# Editing a minibinder against an LprI-like domain

The starting design is a three-helix, 67-residue minibinder that meets its target mainly through helices 2 and 3. The target is a lysozyme inhibitor LprI-like N-terminal domain-containing protein from Enterobacterales.

Target sequence: MKFFLIVSYIALTFSAPSKSFASEVEAGSPASILDSKEDDFCIKASQTDGGMSHYHDCLNNALSKSNKKLTEKYEEKLKEITYSKDYDFYDSINSDRKSLRPKIEASYKNEQKTWIIYRESYCKNIVSGNITGDSAFVGYISCTINMNKRRVEEINLMYNPASTW

Starting design: RTMTTEEFRARLQRSLALAERRGNRAQARAIRKDLRVLNARSKPVTPAEIRKIERLNAAVFGLPPLE

Computed backbone of the complex, before any changes:
Amino acid sequence: MKFFLIVSYIALTFSAPSKSFASEVEAGSPASILDSKEDDFCIKASQTDGGMSHYHDCLNNALSKSNKKLTEKYEEKLKEITYSKDYDFYDSINSDRKSLRPKIEASYKNEQKTWIIYRESYCKNIVSGNITGDSAFVGYISCTINMNKRRVEEINLMYNPASTW
Amino acid sequence: RTMTTEEFRARLQRSLALAERRGNRAQARAIRKDLRVLNARSKPVTPAEIRKIERLNAAVFGLPPLE
């Protein structure tokens, strides 16, 4: 029983699970908007078939596809606002006045224009510290693609007449 | 001015060391990714490709080409 005294204090010092903080935050880092599935694909696709030109062409193609999808979804919602019977409510609530549809269309167009300006500024600002390598261009593309995906989701939820609130 | 492959890699390594000393974790992560992409390739990056990288980065910020 004499050996008991020393061991009990050693057990307290080993709560050292906290020791490895400095490096493990990298997974799930706040910079995840600078990473994209499209970039991961383009890295892998270009490893065996070519140099950096193939990688950059792959990224530019992914960006083009992403921007095209955003434009398509924006235009689909605009047509929905303009022509869908689900929005006839806007024509009837102002029986002695002009329809609200033109104002809602204009507001939607202005919001998209402002949102694109914001996306461009945001994605350029968050890559500004890494012009010494490939990461400003690559990070800008990934940021833009990720923001476009989120915006498509926002557009899909806008002006849903089935939603009561 | 055309940068050699060795000069480009050395620039990345110096920039990484600086970012790490300053505790700039976002910048250090980005530079480590650049090095991983370069190291994973079957062919070394060429001086012509380095110039393209610099042009693409300059275009992101609306800067004139370095040429």

On binder helix 2, R29 and K33 form salt bridges with an acidic target patch, D34 hydrogen-bonds to the target loop at D134 and S135, and V37 rests against target I43. Helix 3 lays L56, V60 and F61 on the largely nonpolar surface around target A136 and F137. All structures and binding effects here are computed, not measured.

## Mutant 1: E49R

Binder E49, in helix 3, touches target M52 and hydrogen-bonds to its backbone. The verdict on E49R is reduced predicted binding. The mutant cannot be placed reliably on the target, so no contacts explain the cost of reversing this charge.

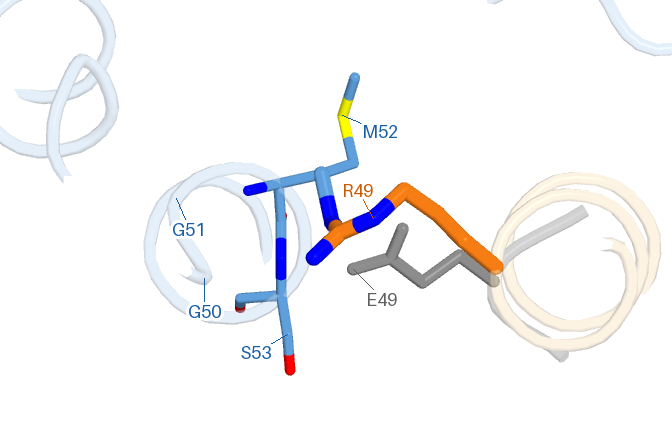
E49R near target M52 and S53, with the old side chain gray, the new one orange and target residues blue. In every panel, a dashed line is a polar contact in that particular model; only those that persist from model to model count as bonds in the text.

## Mutant 2: A30E

Binder A30, in helix 2, only grazes target N130 and S135. With A30E, the binder is predicted to roughly match the starting design. The glutamate reaches target L34, and its backbone hydrogen-bonds to S135, but repulsion from nearby target D35 may cancel these gains.

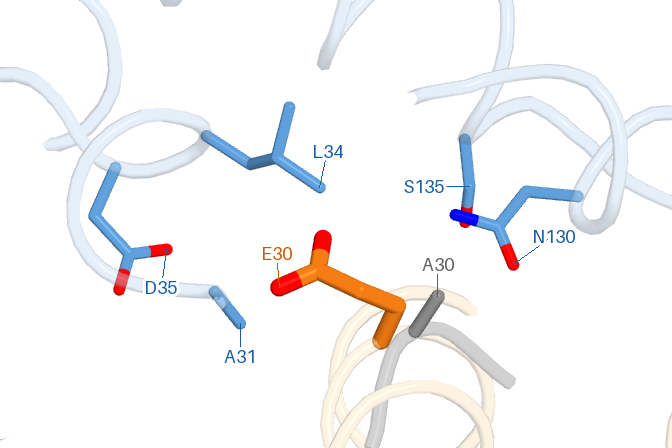
A30E beside target L34, D35 and S135.

## Mutant 3: D34E

Binder D34 lies against target G133 and D134, hydrogen-bonding to D134 and S135. Carrying D34E, the modelled complex appears far more stable, and this mutant becomes the best design so far.

E34 hydrogen-bonds to target H56 and S135 and touches M52 and V138. The extra methylene probably lets the same charge reach H56 while leaving acidic D134 behind. Helix 1 also changes partners: binder R11 gives up target T132 for a salt bridge with D134, which binder L12 and S15 now contact too.

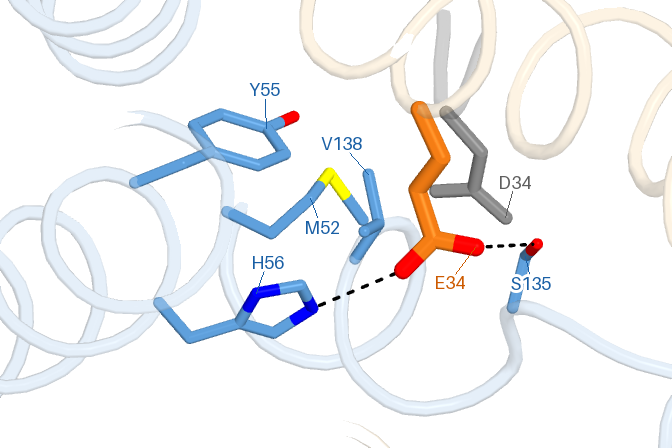
D34E among target M52, H56, S135 and V138, with the old binder laid onto the new pose.

## Mutant 4: N24Y

Binder loop residue N24 makes only glancing contact with target G129 and N130. In a word, the prediction for N24Y is worse. The tyrosine settles against target I131 while binder L63 loses its contact there, so the ring may merely displace an existing interaction.

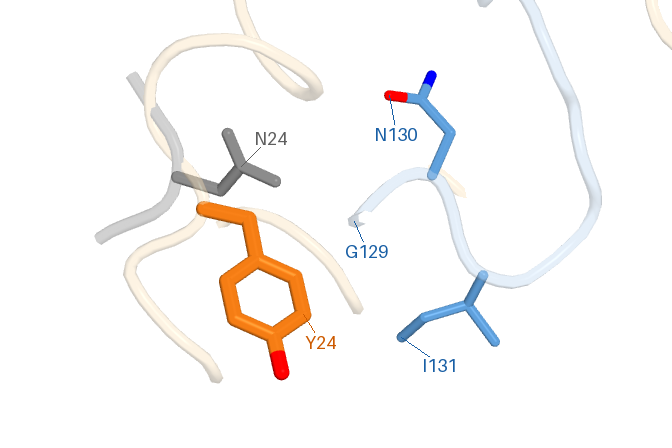
N24Y beside target G129, N130 and I131.

## Mutant 5: A40Y

Binder A40 ends helix 2 against target Q47. The A40Y mutant's predicted binding parallels that of the best design so far, and alanine stays. Tyrosine finds only the same Q47, suggesting that the added bulk has little to engage.

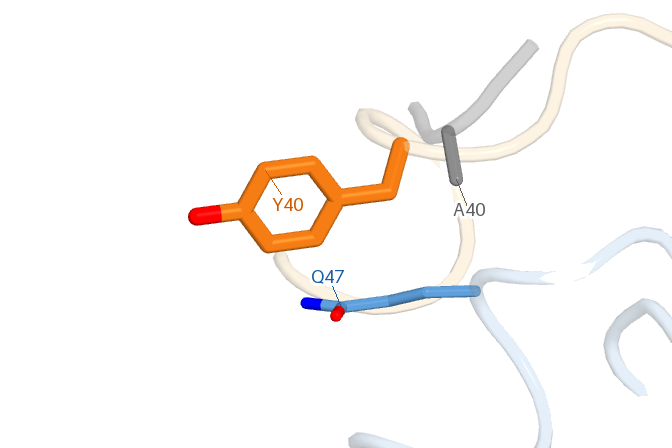
A40Y next to target Q47.

## Mutant 6: R41Q

Binder R41, in the loop after helix 2, has no lasting target contact at this stage. The computed verdict on R41Q is improved binding, and the edit is carried forward with D34E. Glutamine touches target G51 and hydrogen-bonds to the backbones of S46 and G51. A shorter, neutral amide plausibly suits this stretch of backbone better than a long, charged side chain.

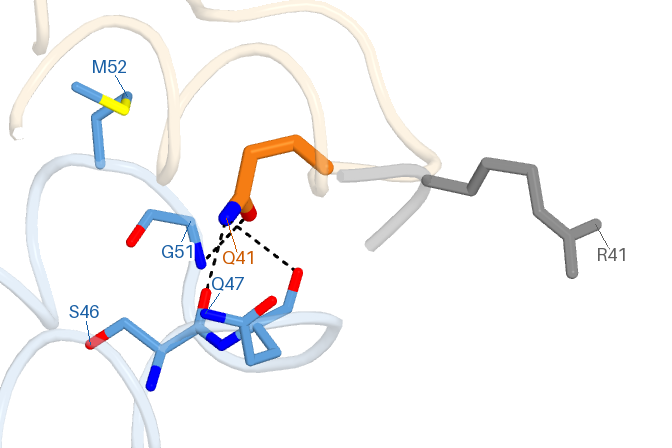
R41Q near target S46, G51 and M52.

## Mutant 7: F61L

Binder F61, in helix 3, leans on target V127, S128 and A136. The binder with F61L is predicted to outbind the best design so far, so this edit is kept too.

Leucine retains target V127 and A136 and trades S128 for G133. Elsewhere, binder F8 and E34 gain contact with target M52, while binder Q41 loses its bonds to S46 and G51. The smaller hydrophobic group may let the whole binder settle differently.

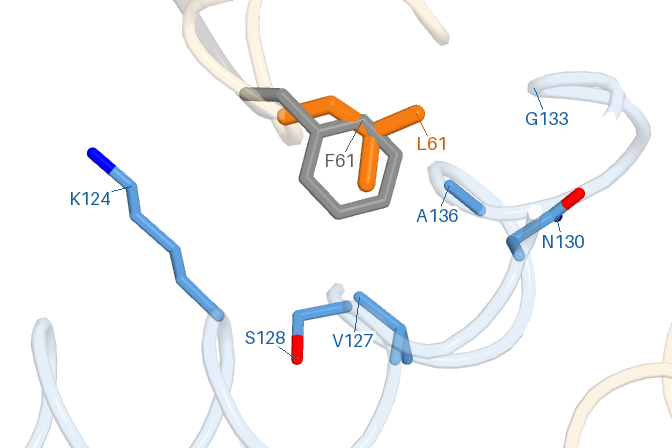
F61L among target V127, S128, G133 and A136.

## Mutant 8: R29S

Binder R29, in helix 2, touches target A31 and forms a salt bridge with D35. With R29S, the modelled complex appears about as stable as the best design so far, and the edit is not kept. Serine hardly reaches D35, so the bridge seems dispensable, perhaps because binder K33 also serves this acidic patch.

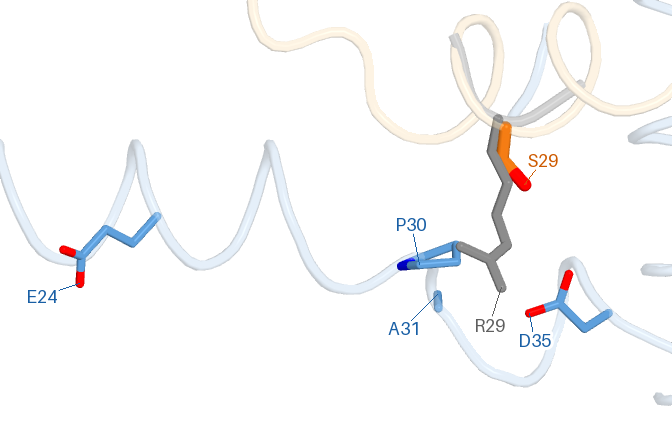
R29S near target A31 and D35.

## Mutant 9: V37S

Binder V37, in helix 2, nestles among target I43, S46, G51, M52 and Y55. Put briefly, the prediction for V37S is far worse. Serine hydrogen-bonds to S46 and still touches M52 and Y55, but loses I43 and G51. The polar bond probably cannot repay the lost nonpolar packing.

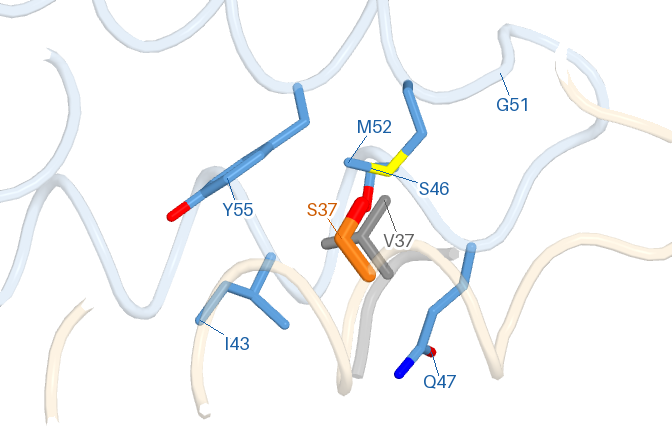
V37S among target I43, S46, M52 and Y55.

## Mutant 10: L56V

Binder L56, in helix 3, spans target H56 and F137. The L56V mutant's predicted binding falls far below that of the best design so far. Valine keeps only F137, the binder shifts, and its R11 loses the salt bridge to target D134. A shorter, beta-branched side chain apparently cannot reach H56.

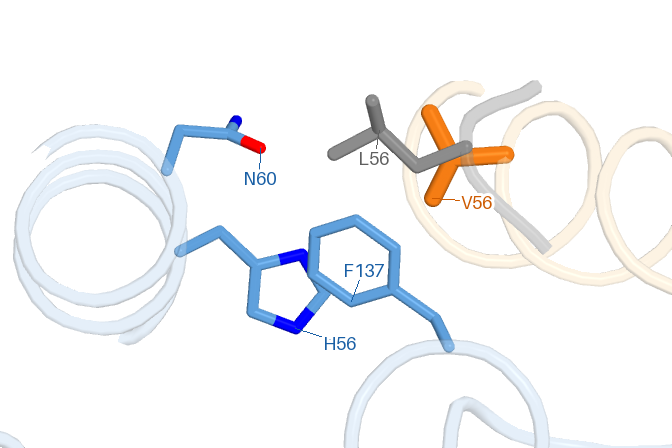
L56V near target H56 and F137.

## Mutant 11: V60W

Binder V60, in helix 3, sits against target A136, F137 and Y140. The verdict on V60W is sharply reduced predicted binding. Tryptophan keeps both aromatic neighbours and reaches target L63, but loses A136. The indole is probably too bulky to sit where valine does.

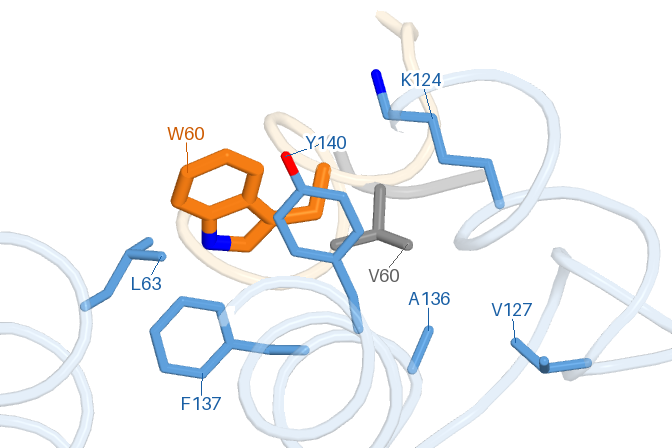
V60W among target L63, A136, F137 and Y140.

## Mutant 12: N24Q

In the best design so far, binder N24 hydrogen-bonds to the backbone of target G129. With N24Q, the binder is expected to roughly match that design, and asparagine stays. Glutamine preserves the bond and adds contact with target I131. As with tyrosine, reaching I131 brings no evident benefit.

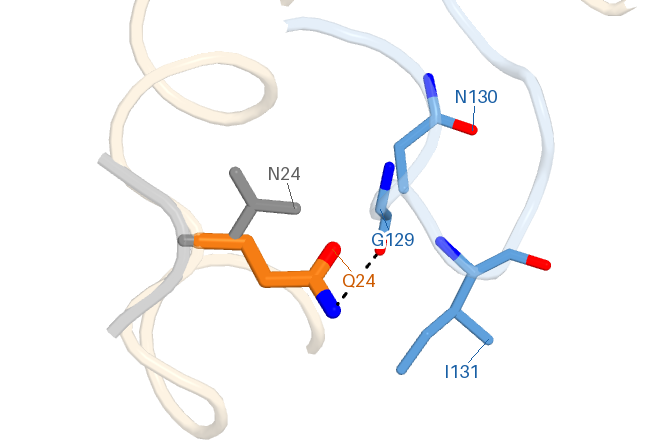
N24Q beside target G129, N130 and I131.

## Mutant 13: N57E

Binder N57, in helix 3, touches target S135 and hydrogen-bonds to the backbones of A136 and F137. Carrying N57E, the modelled complex appears far less stable. No dependable pose emerges, so the reason is uncertain, but a longer, charged side chain may be unable to reproduce the amide's bonds.

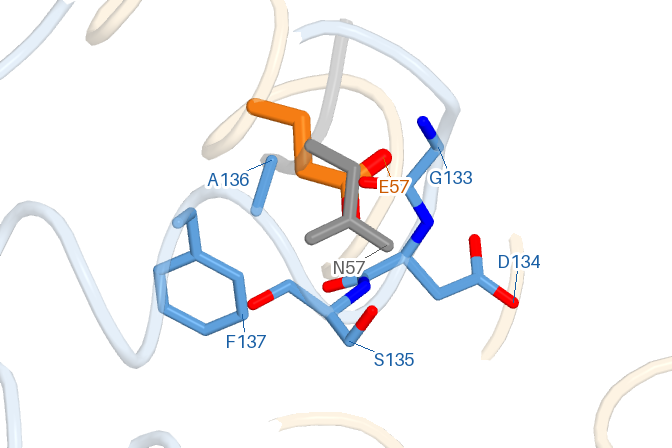
N57E near target S135, A136 and F137.

## Mutant 14: L66Y

L66, in the binder's tail, has no consistent partner on the target. In a word, the prediction for L66Y is neutral, and the edit is left behind. Tyrosine hydrogen-bonds to the backbone of target T132, a gain perhaps offset by the cost of ordering the tail.

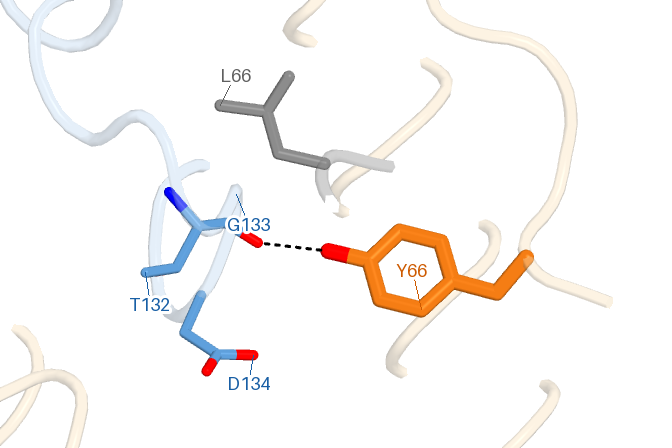
L66Y near target T132, G133 and D134, with the old binder laid onto the new pose.

## Mutant 15: L56I

This edit swaps binder L56, which contacts target H56 and F137, for its isomer. In predicted binding, L56I underperforms the best design so far. Like valine, isoleucine holds only F137, and binder E34 also loses its packing against H56. Since size is unchanged, branching close to the backbone is the likely problem.

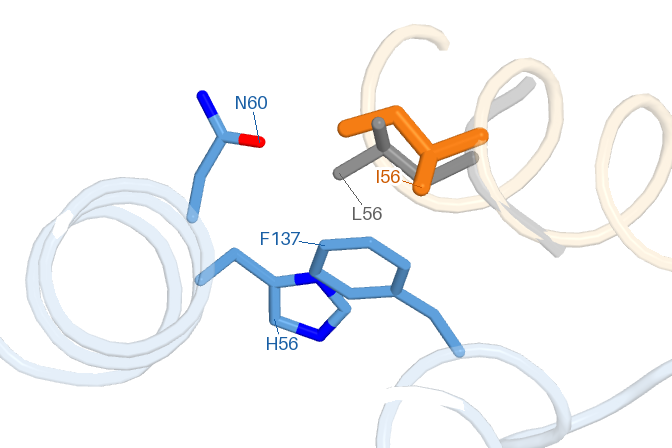
L56I near target H56 and F137.

## Mutant 16: A30H

Binder A30 now rests on target S135 and V138. The computed verdict on A30H is reduced binding. Histidine hydrogen-bonds to the backbone of target L34 and touches V138 and G139, but binder K33 loses its own bond to L34, and binder Q27 its bond to target T132. The ring seems to gain contacts at its neighbours' expense.

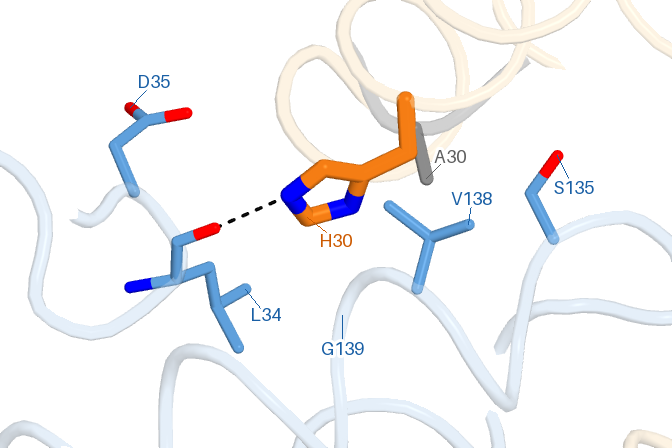
A30H among target L34, S135, V138 and G139.

## Mutant 17: V37F

Binder V37 occupies the pocket lined by target I43, S46, G51, M52 and Y55. The binder with V37F is predicted to fall far short of the best design so far. Phenylalanine touches the same residues, but binder A30 loses target V138 and binder K33 its packing against target D39. The ring may wedge helix 2 out of position.

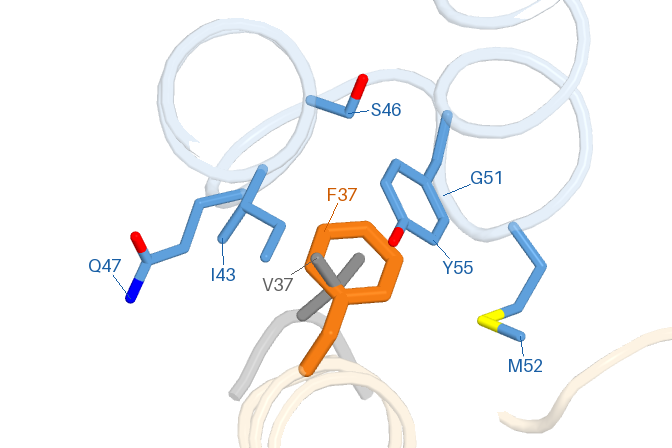
V37F among target I43, S46, M52 and Y55.

## Mutant 18: R32N

Binder R32, in helix 2, makes no persistent contact with the target. With R32N, the modelled complex appears about as stable as the best design so far, which stays unchanged. Asparagine finds no partner either, suggesting that this position contributes little.

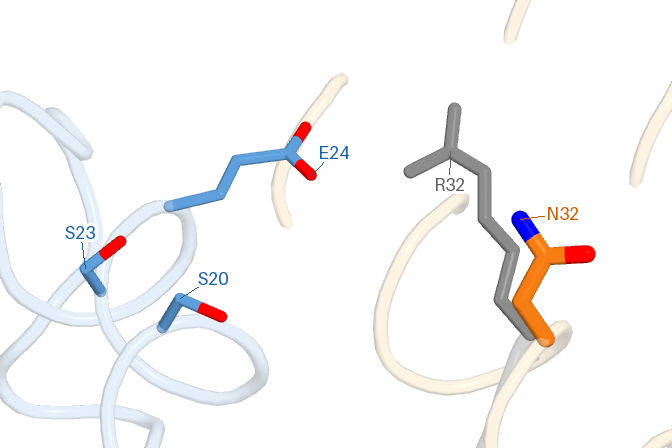
R32N with target S20, S23 and E24.

## The final design

The best design overall carries D34E, R41Q and F61L. It is predicted to bind far better than the start, with a confidently modelled interface.

Final sequence: RTMTTEEFRARLQRSLALAERRGNRAQARAIRKELRVLNAQSKPVTPAEIRKIERLNAAVLGLPPLE

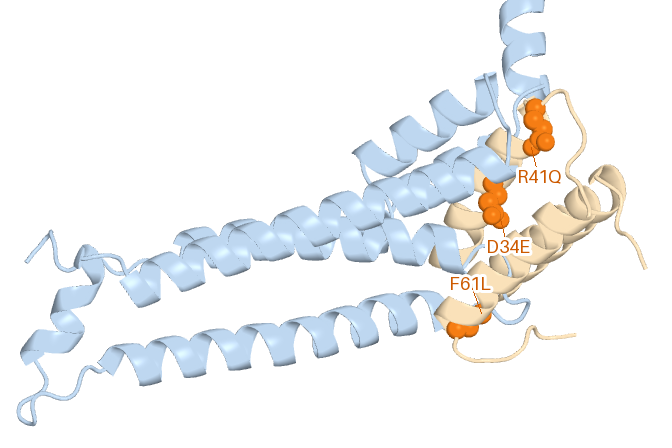
The final complex, with the target pale blue, the binder pale orange and the side chains from D34E, R41Q and F61L as orange spheres.

## What this target wants from a binder

On binder helix 2, the predictions favor a glutamate at 34, long enough to bond to target H56 and S135, and a compact nonpolar valine at 37, in the pocket by target I43 and M52. In the following loop, they prefer neutral glutamine to arginine at 41.

On helix 3, they favor leucine at 56 to span target H56 and F137, asparagine at 57 to bond to the target backbone, and modest aliphatic groups beyond: valine at 60 and leucine at 61.

They disfavor serine or phenylalanine at binder position 37, beta-branching at 56, glutamate at 57, arginine at 49, and the rings tried at 24, 30 and 60. The edits at 29, 32, 40 and 66 make little predicted difference. Overall, close fit in the core appears to matter more than extra contacts at the rim.